# Reading a Nanobody's Grip on VapC, Swap by Swap

A single tryptophan stands out on this patch of the target, the only aromatic side chain among arginines, acids and a few greasy residues. The target is Ribonuclease VapC, the toxin half of a bacterial toxin–antitoxin pair, and the binder is a nanobody. Every pose and ranking below is a structure prediction model's output, and no experiment has tested any of it.

Target, Ribonuclease VapC: MTAAIDTNVLAYAQGVNDPARLSEAEALLRAIGTNAVLPTIVLAELFYVLIRKGRRTHAEARDIVLEWARVIPVLQQRPHWLNAAVELAAAHRLGIWDAAILDAAADAGCELLLSEDMQHGFRWRGVTVVDPFAQPDHPLLERLRAES

Starting nanobody: QVQLQESGGGLVQAGGSLRLSCAASGRTSVLLGMGWFRQAPGKEREFVAAIREILGQTKYVDSVKGRFTISRDNSKNTVYLEMNSLKPEDTAVYYCGALTTSTDEYDGVELYRYWGQGTQVTVSS

Predicted starting complex, target first:
Amino acid sequence: MTAAIDTNVLAYAQGVNDPARLSEAEALLRAIGTNAVLPTIVLAELFYVLIRKGRRTHAEARDIVLEWARVIPVLQQRPHWLNAAVELAAAHRLGIWDAAILDAAADAGCELLLSEDMQHGFRWRGVTVVDPFAQPDHPLLERLRAES
Amino acid sequence: QVQLQESGGGLVQAGGSLRLSCAASGRTSVLLGMGWFRQAPGKEREFVAAIREILGQTKYVDSVKGRFTISRDNSKNTVYLEMNSLKPEDTAVYYCGALTTSTDEYDGVELYRYWGQGTQVTVSS
Repeated sequence: MTAAIDTNVLAYAQGVNDPARLSEAEALLRAIGTNAVLPTIVLAELFYVLIRKGRRTHAEARDIVLEWARVIPVLQQRPHWLNAAVELAAAHRLGIWDAAILDAAADAGCELLLSEDMQHGFRWRGVTVVDPFAQPDHPLLERLRAES
Repeated sequence: QVQLQESGGGLVQAGGSLRLSCAASGRTSVLLGMGWFRQAPGKEREFVAAIREILGQTKYVDSVKGRFTISRDNSKNTVYLEMNSLKPEDTAVYYCGALTTSTDEYDGVELYRYWGQGTQVTVSS
């Protein structure tokens, strides 16, 4: 079982957005290990978040993003991802970046997308969106931890 | 911008145990890993163990595998080195280093930009 990780989970692990979530985000990521995957769009958004909200310099944000990419498998966008993403966003009223992340997760065969910002329980092409902070005991999340 | 403070060194009998600590302060948000190195008299500083910030991946020099364990307390920005089954050849000044640049190899002394003052470990026979 493989789970795609949305940007806010990484931001929490970097102490950004809500420092109270740092330990919880780190524990989550450590528990699932390399069964997590990082869409490239998530890493690009993390770079922006680290600078704008996390008060890192560009050089620091570069090294942090590259370290995440070195440690957790990176999930590339497929060719023509934009077409699928705008169709998905329009059909389900998703933000374009959320749609791009979900499309990448679905194309890679992920069963989970761990996201606080997308509708919890949303299912698309075999991917289930789970808020790991609101639903830490969700059956799919528990199964992911057990298989990690 | 990162300050490191080692503690926990001392004198111990062969076969004994010690736990070293390294507390990081300052701009700790840029830490990508921390490592332990040691320097015996007349020798160069050598790699002992390191732990990466993300997911806590670890690496050890062969001579300490199975005897030493590196770990991290994420709430305190502190890294530990649990040293068991200590031998006289483990006698050295132990230094903590901080890694702030992303790199594939993280066991080279030249990769670490910030260092602590060192703590002496002496293992008597």

Numbering simply counts along each chain, so it won't match standard antibody schemes.

That tryptophan is the target's W68. In the starting pose, the binder's I54 (CDR2) packs against it and its neighbors E67 and V71. Next door, L55 covers the target's L29, G33, V71 and I72, while R52 forms a salt bridge with E67. From CDR1, L32 rests on the target's D63, I64 and E67, and R27 pairs with E60. From CDR3, S102 bonds with D63, E67 and R70. Each round below swaps residues in the best design so far, called the parent.

## 1. S29N/T101I

Should S29N (CDR1) and T101I (CDR3) go into the affinity-maturation round?

Result: Yes; together they are predicted to boost binding, and the pair becomes the new parent.

S29 uses its backbone to hydrogen-bond with the target's R56. N29 keeps that bond and also packs against R56, perhaps because asparagine is larger than serine. At 101, both threonine and isoleucine only graze the target's D63. The contacts point toward N29, but the swaps came together, so the credit is shared.

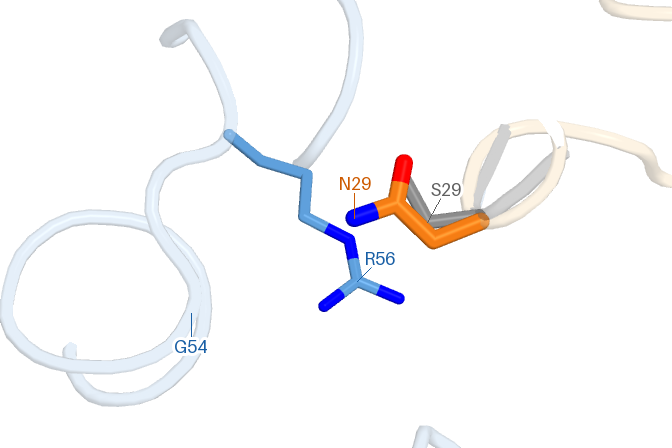
S29N in close-up, with the old side chain in gray, the new one in orange and the target's G54 and R56 in blue. Here and below, any dashes link polar atoms that lie close in one sampled model; the text counts only contacts that most of the models share.

## 2. N29D/V30G/L31I/L99N

Give me a call on N29D/V30G/L31I, all in CDR1, plus L99N in CDR3: keep, cut, or indifferent?

Result: Indifferent; predicted binding is flat, and the parent stays.

D29 loses the steady hold on the target's R56, and G30 gives up V30's packing on E60, plausibly because glycine has no side chain to pack with. Elsewhere there are small gains, with L55 reaching the target's W68 and Q57 reaching V71. Positions 31 and 99 have no steady target contact before or after.

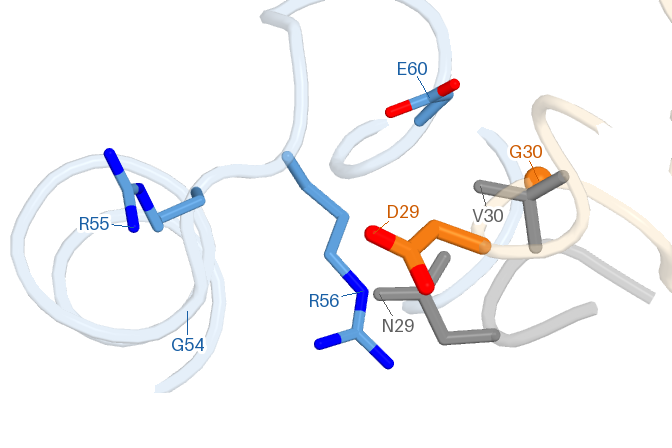
N29D and V30G beside the target's G54, R55, R56 and E60.

## 3. S102Y/D104G

Is binding lost with S102Y/D104G, two swaps in CDR3?

Result: No, it's preserved, as far as the model can tell. The parent still stands.

This is a surprisingly quiet outcome. S102's hydrogen bonds to the target's D63, E67 and R70 all disappear, as does D104's salt bridge with R70. In exchange, Y102 packs across D63, L66, E67 and R70, while R52 and Q57 pick up contacts with R70. The broad aromatic ring may make up for the lost polar bonds.

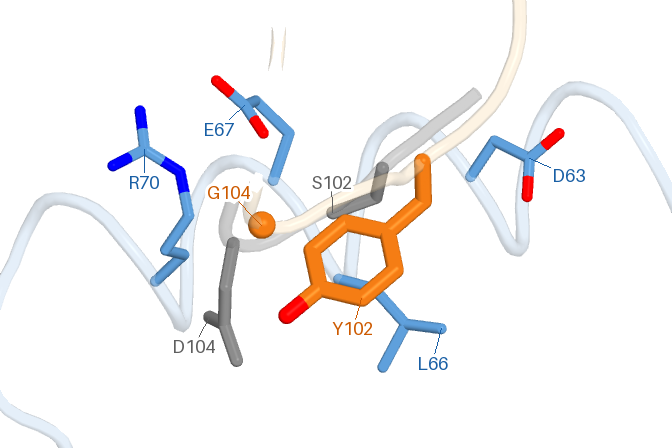
S102Y and D104G near the target's D63, L66, E67 and R70.

## 4. R27L/I54V/L55Y/G56Y

Does the R27L/I54V/L55Y/G56Y variant, with one swap in CDR1 and three in CDR2, bind the target more tightly than the parent does?

Result: No, far less tightly by prediction, so the parent is kept.

The model no longer settles on a reliable pose, so there are no new contacts to read. What was at stake is clear: R27's salt bridge with the target's E60, I54's packing on E67, W68 and V71, and L55's packing on L29, V71 and I72. Leucine at 27 can't replace the lost charge, and two tyrosines add a lot of bulk. Which swap does the most damage is unknown.

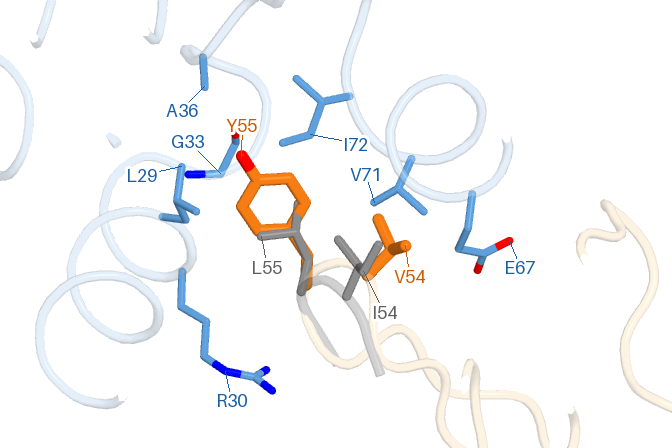
L55Y and I54V laid onto the earlier pose, with the target's L29, R30, G33, A36, E67, V71 and I72.

## 5. V30P/G56D

Should V30P (CDR1) and G56D (CDR2) go into the affinity-maturation round?

Result: No; the pair is predicted to undermine binding badly. The parent carries on.

In the parent, V30 packs on the target's E60, and G56 only brushes R30. With both swaps, no trustworthy pose comes back. Proline stiffens a backbone, which may disturb CDR1, but G56D changed at the same time and could be just as responsible.

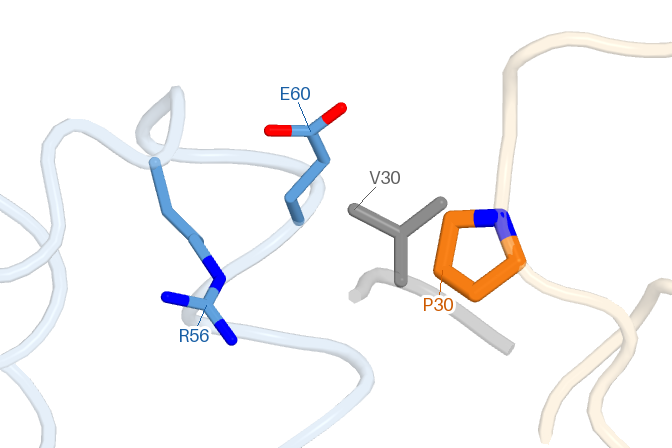
V30P beside the target's R56 and E60.

## 6. N29E/L32S/I54V/D104W

Give me a call on N29E/L32S in CDR1, I54V in CDR2 and D104W in CDR3: keep, cut, or indifferent?

Result: Cut; binding worsens by a wide margin in the prediction, and the parent is unchanged.

All four positions touch the target in the parent. N29 holds R56, L32 packs on D63, I64 and E67, I54 covers W68 and its neighbors, and D104 pairs with R70. The variant's pose can't be trusted, so the loss can't be traced to one residue. Serine is small and polar, so L32S probably gives up greasy contact.

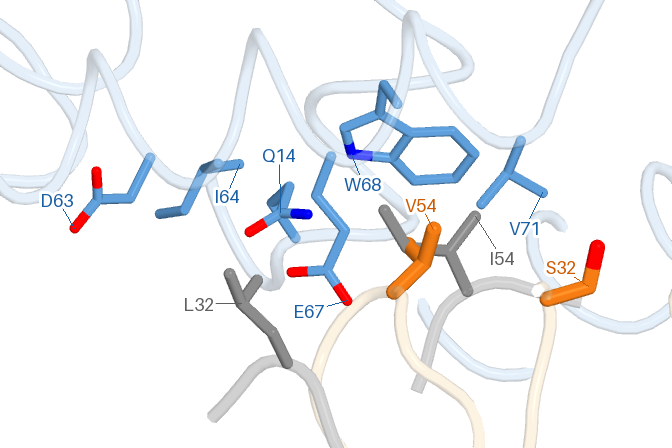
I54V and L32S with the target's Q14, D63, I64, E67, W68 and V71.

## 7. E53S/R113Q

Is binding lost with E53S in CDR2 and R113Q in CDR3?

Result: No, it's gained, according to the model, and this variant becomes the parent.

E53 sits close to the target's E26, and two negative charges repel. S53 removes that clash and makes no steady contact of its own. R113 has no steady target contact, and neither does Q113. Relief at 53 is the likelier explanation, though no variant separates the two swaps.

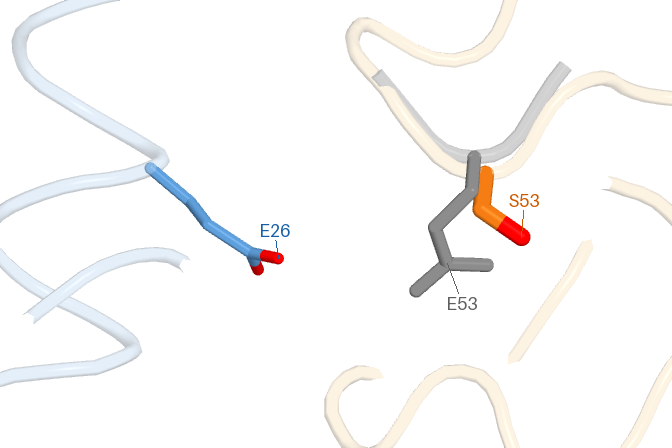
E53S near the target's E26.

## 8. N29D/L31I/L99N/G108R

Does the N29D/L31I/L99N/G108R variant, changed in CDR1 and CDR3, bind the target more tightly than the parent does?

Result: Yes, more tightly by prediction, and it takes over as parent.

Three of these swaps appeared in round 2, there alongside V30G. This time V30 stays, and D29 keeps its backbone bond and packing on the target's R56 while adding a salt bridge. Opposite charges suit each other here, which may explain the gain. There are costs: R27 loses its bond to R55's backbone and now sits near R56, a like charge. Positions 31, 99 and 108 show no steady contact, so their share is unclear.

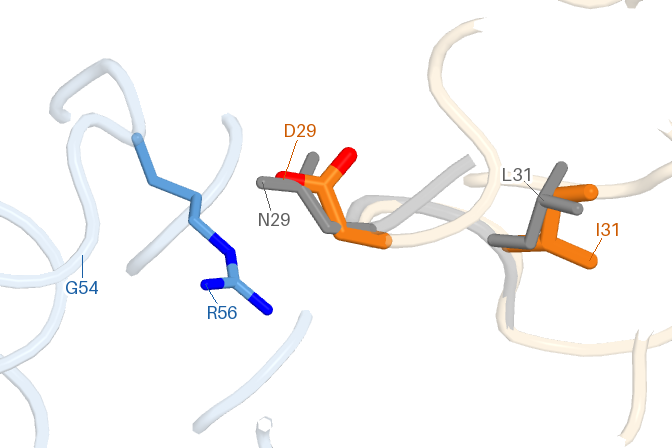
N29D and L31I beside the target's G54 and R56.

## 9. S53N/T103S

Should S53N (CDR2) and T103S (CDR3) go into the affinity-maturation round?

Result: Optional; predicted binding seems unaffected, so the parent remains.

N53 just grazes the target's R30, where S53 had no steady contact. S103 touches E67 and R70 as lightly as T103 did. L55 gains a backbone hydrogen bond to R30 and some packing on G33, without a visible payoff. Both swaps trade one small, uncharged residue for another, which fits the flat result.

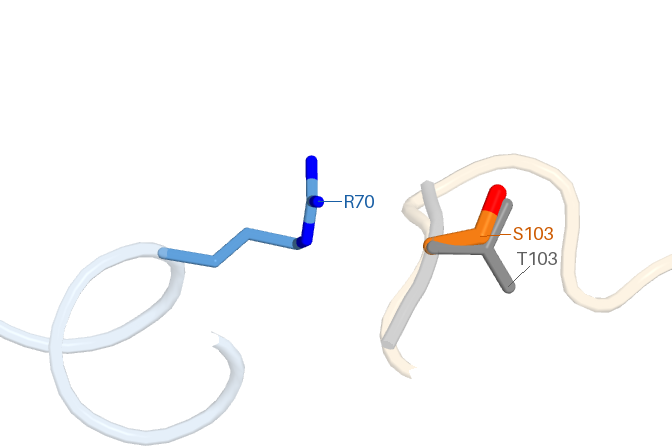
T103S near the target's R70.

## 10. L32Y/T103L

Give me a call on L32Y in CDR1 and T103L in CDR3: keep, cut, or indifferent?

Result: Cut; binding is predicted to worsen severely, and the parent holds.

L32 fits against the target's D63, I64 and E67, while T103 lightly touches E67 and R70. The variant yields no pose worth reading. Tyrosine is much bulkier than leucine and may not fit the same space, but T103L also adds greasy bulk, so the blame is shared.

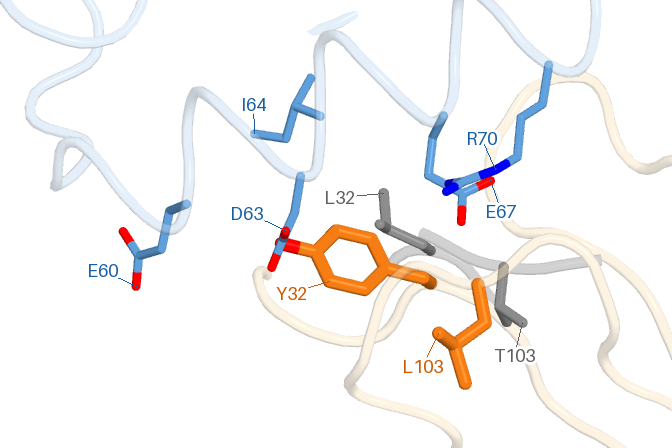
L32Y and T103L with the target's E60, D63, I64, E67 and R70.

## 11. R52N/I54S/L55K/T103N

Is binding lost with R52N/I54S/L55K in CDR2 and T103N in CDR3?

Result: Yes, binding declines sharply in the prediction. The parent is retained.

The parent uses R52 to pair with the target's E67, I54 to cover E67, W68 and V71, and L55 to pack on L29 and V71. The swaps remove a charge from the first and put polar or charged groups at the other two. That probably strips away much of CDR2's hold, although the model offers no dependable pose to confirm it.

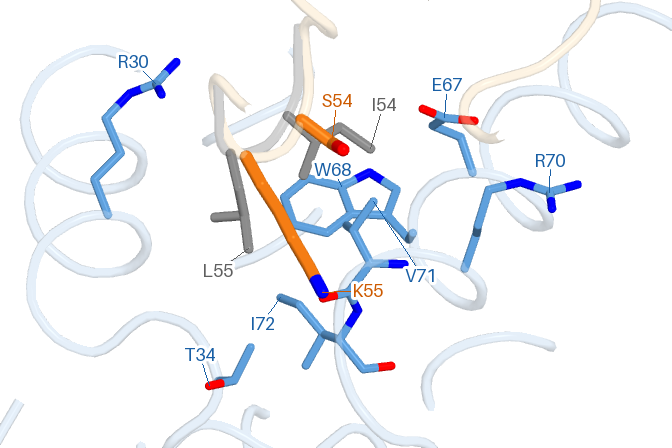
I54S and L55K laid onto the earlier pose, with the target's R30, T34, E67, W68, R70, V71 and I72.

## 12. R27K/L55K

Does the R27K/L55K variant, with one swap in CDR1 and one in CDR2, bind the target more tightly than the parent does?

Result: No, less tightly by prediction, so the parent stays in place.

Here the pose survives. K27 keeps the salt bridge with the target's E60, as expected from its matching charge. K55 still packs on V71 but loses L29, and Q57 drops its own packing on V71. A charged lysine is a poor match for greasy L29, so position 55 is the likelier weak point, though not a proven one.

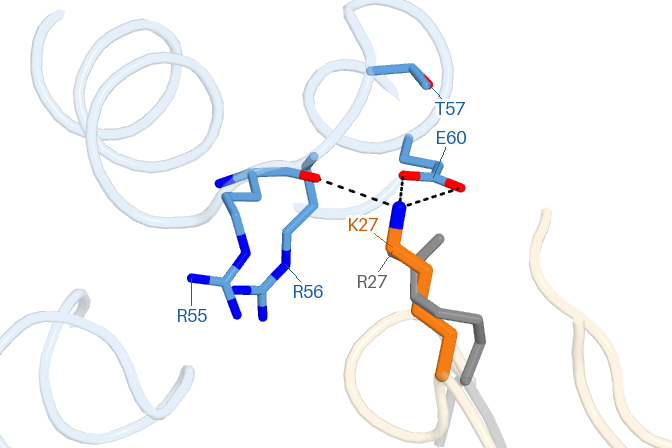
R27K with the target's R55, R56, T57 and E60.

## 13. V30E/R52K/G56Y/T103R

Should V30E (CDR1), R52K/G56Y (CDR2) and T103R (CDR3) go into the affinity-maturation round?

Result: No; the set is predicted to undermine binding heavily, and the parent is untouched.

V30 packs on the target's E60, so glutamate there would bring two negative charges together. T103R likewise places a positive charge near R70. R52K keeps its charge, and G56Y adds bulk. With four changes and no reliable pose, charge repulsion is only a reasonable guess.

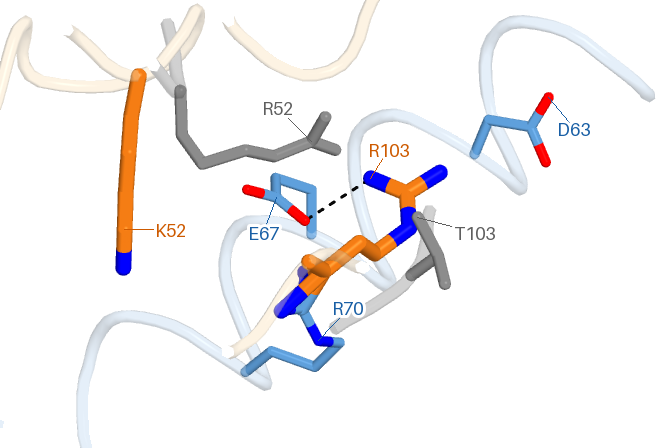
T103R and R52K near the target's D63, E67 and R70.

## 14. R27H/I54L

Give me a call on R27H in CDR1 and I54L in CDR2: keep, cut, or indifferent?

Result: Cut; predicted binding worsens, and the parent goes forward unchanged.

H27 has no steady target contact, so the salt bridge with E60 is gone. L54 still packs on the target's E67 and W68 but misses V71. D29 also loses its backbone bond and salt bridge with R56. Histidine carries less positive charge than arginine, which probably accounts for part of the drop.

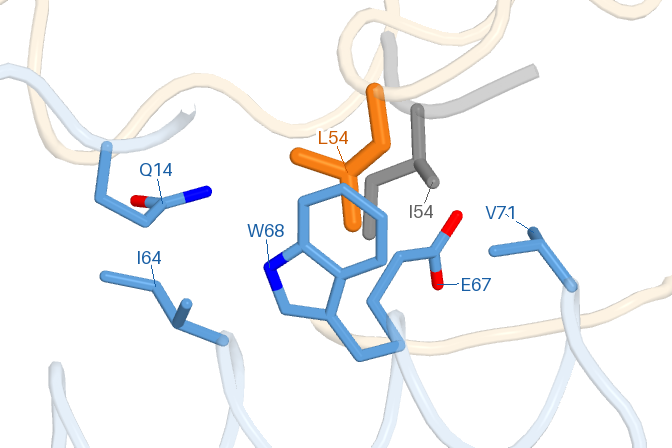
I54L with the target's Q14, I64, E67, W68 and V71.

## 15. D29W/L32W

Is binding lost with D29W/L32W, both in CDR1?

Result: Yes, binding declines steeply by prediction, and the parent is kept.

D29 pairs with the target's R56, and L32 packs on D63, I64 and E67. Tryptophan removes the negative charge at 29 and adds considerable bulk at both positions. The model finds no convincing pose, so the two effects can't be separated.

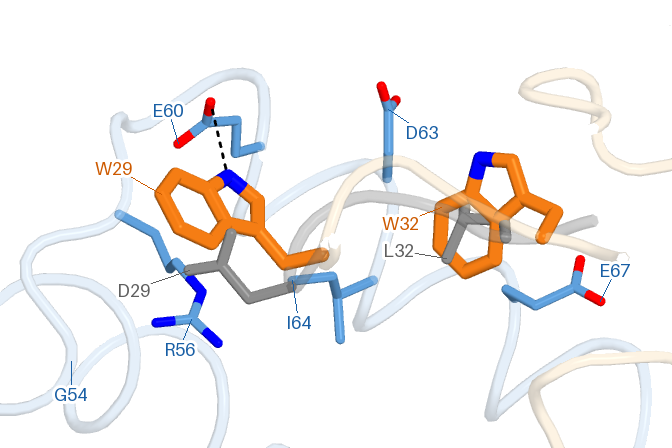
D29W and L32W with the target's G54, R56, E60, D63, I64 and E67.

## The best design

The parent from round 8 is the overall best, predicted to be far better than the starting design. It carries S29D, L31I, E53S, L99N, T101I, G108R and R113Q.

Final nanobody: QVQLQESGGGLVQAGGSLRLSCAASGRTDVILGMGWFRQAPGKEREFVAAIRSILGQTKYVDSVKGRFTISRDNSKNTVYLEMNSLKPEDTAVYYCGANTISTDEYDRVELYQYWGQGTQVTVSS

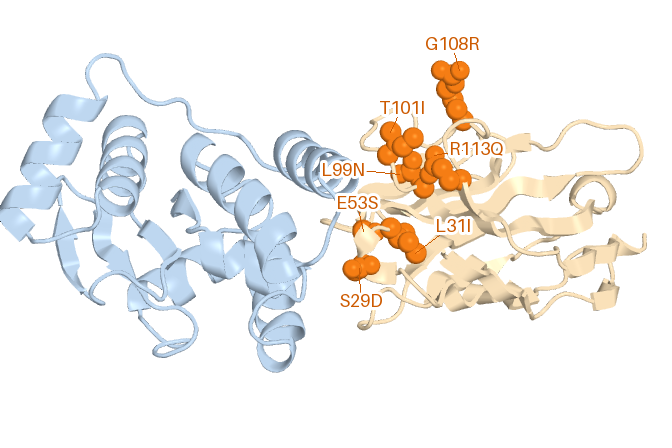
The whole final complex, with the target in pale blue, the binder in pale orange and the side chains that differ from the start as orange spheres.

## What this target wants from a binder

No round tested a swap alone, so these lessons are what the predictions favor, not settled rules.

In CDR2, they favor isoleucine at 54 against the target's W68 and leucine at 55 against L29 and V71. Every variant that changed either one ranked lower, even with valine or leucine at 54. Arginine at 52, paired with E67, also looks worth keeping.

In CDR1, they favor leucine at 32; serine, tyrosine and tryptophan there all came in sets that failed badly. Arginine at 27 suits E60, and aspartate at 29 can pair with R56, though it did so only in the second set that carried it. Valine at 30 seems a safe choice: glycine appeared in a flat round, proline and glutamate in far worse ones.

In CDR3, serine at 102 bonds well with D63, E67 and R70, though tyrosine was tolerated alongside D104G. At 103, threonine or serine looks safe, while larger residues came only in failing sets.

Things to avoid are a negative charge at 53 near E26, polar or charged side chains in the greasy CDR2 contacts, and bulk at 32. Replacing glycine at 56 also looks risky, though its role was never isolated.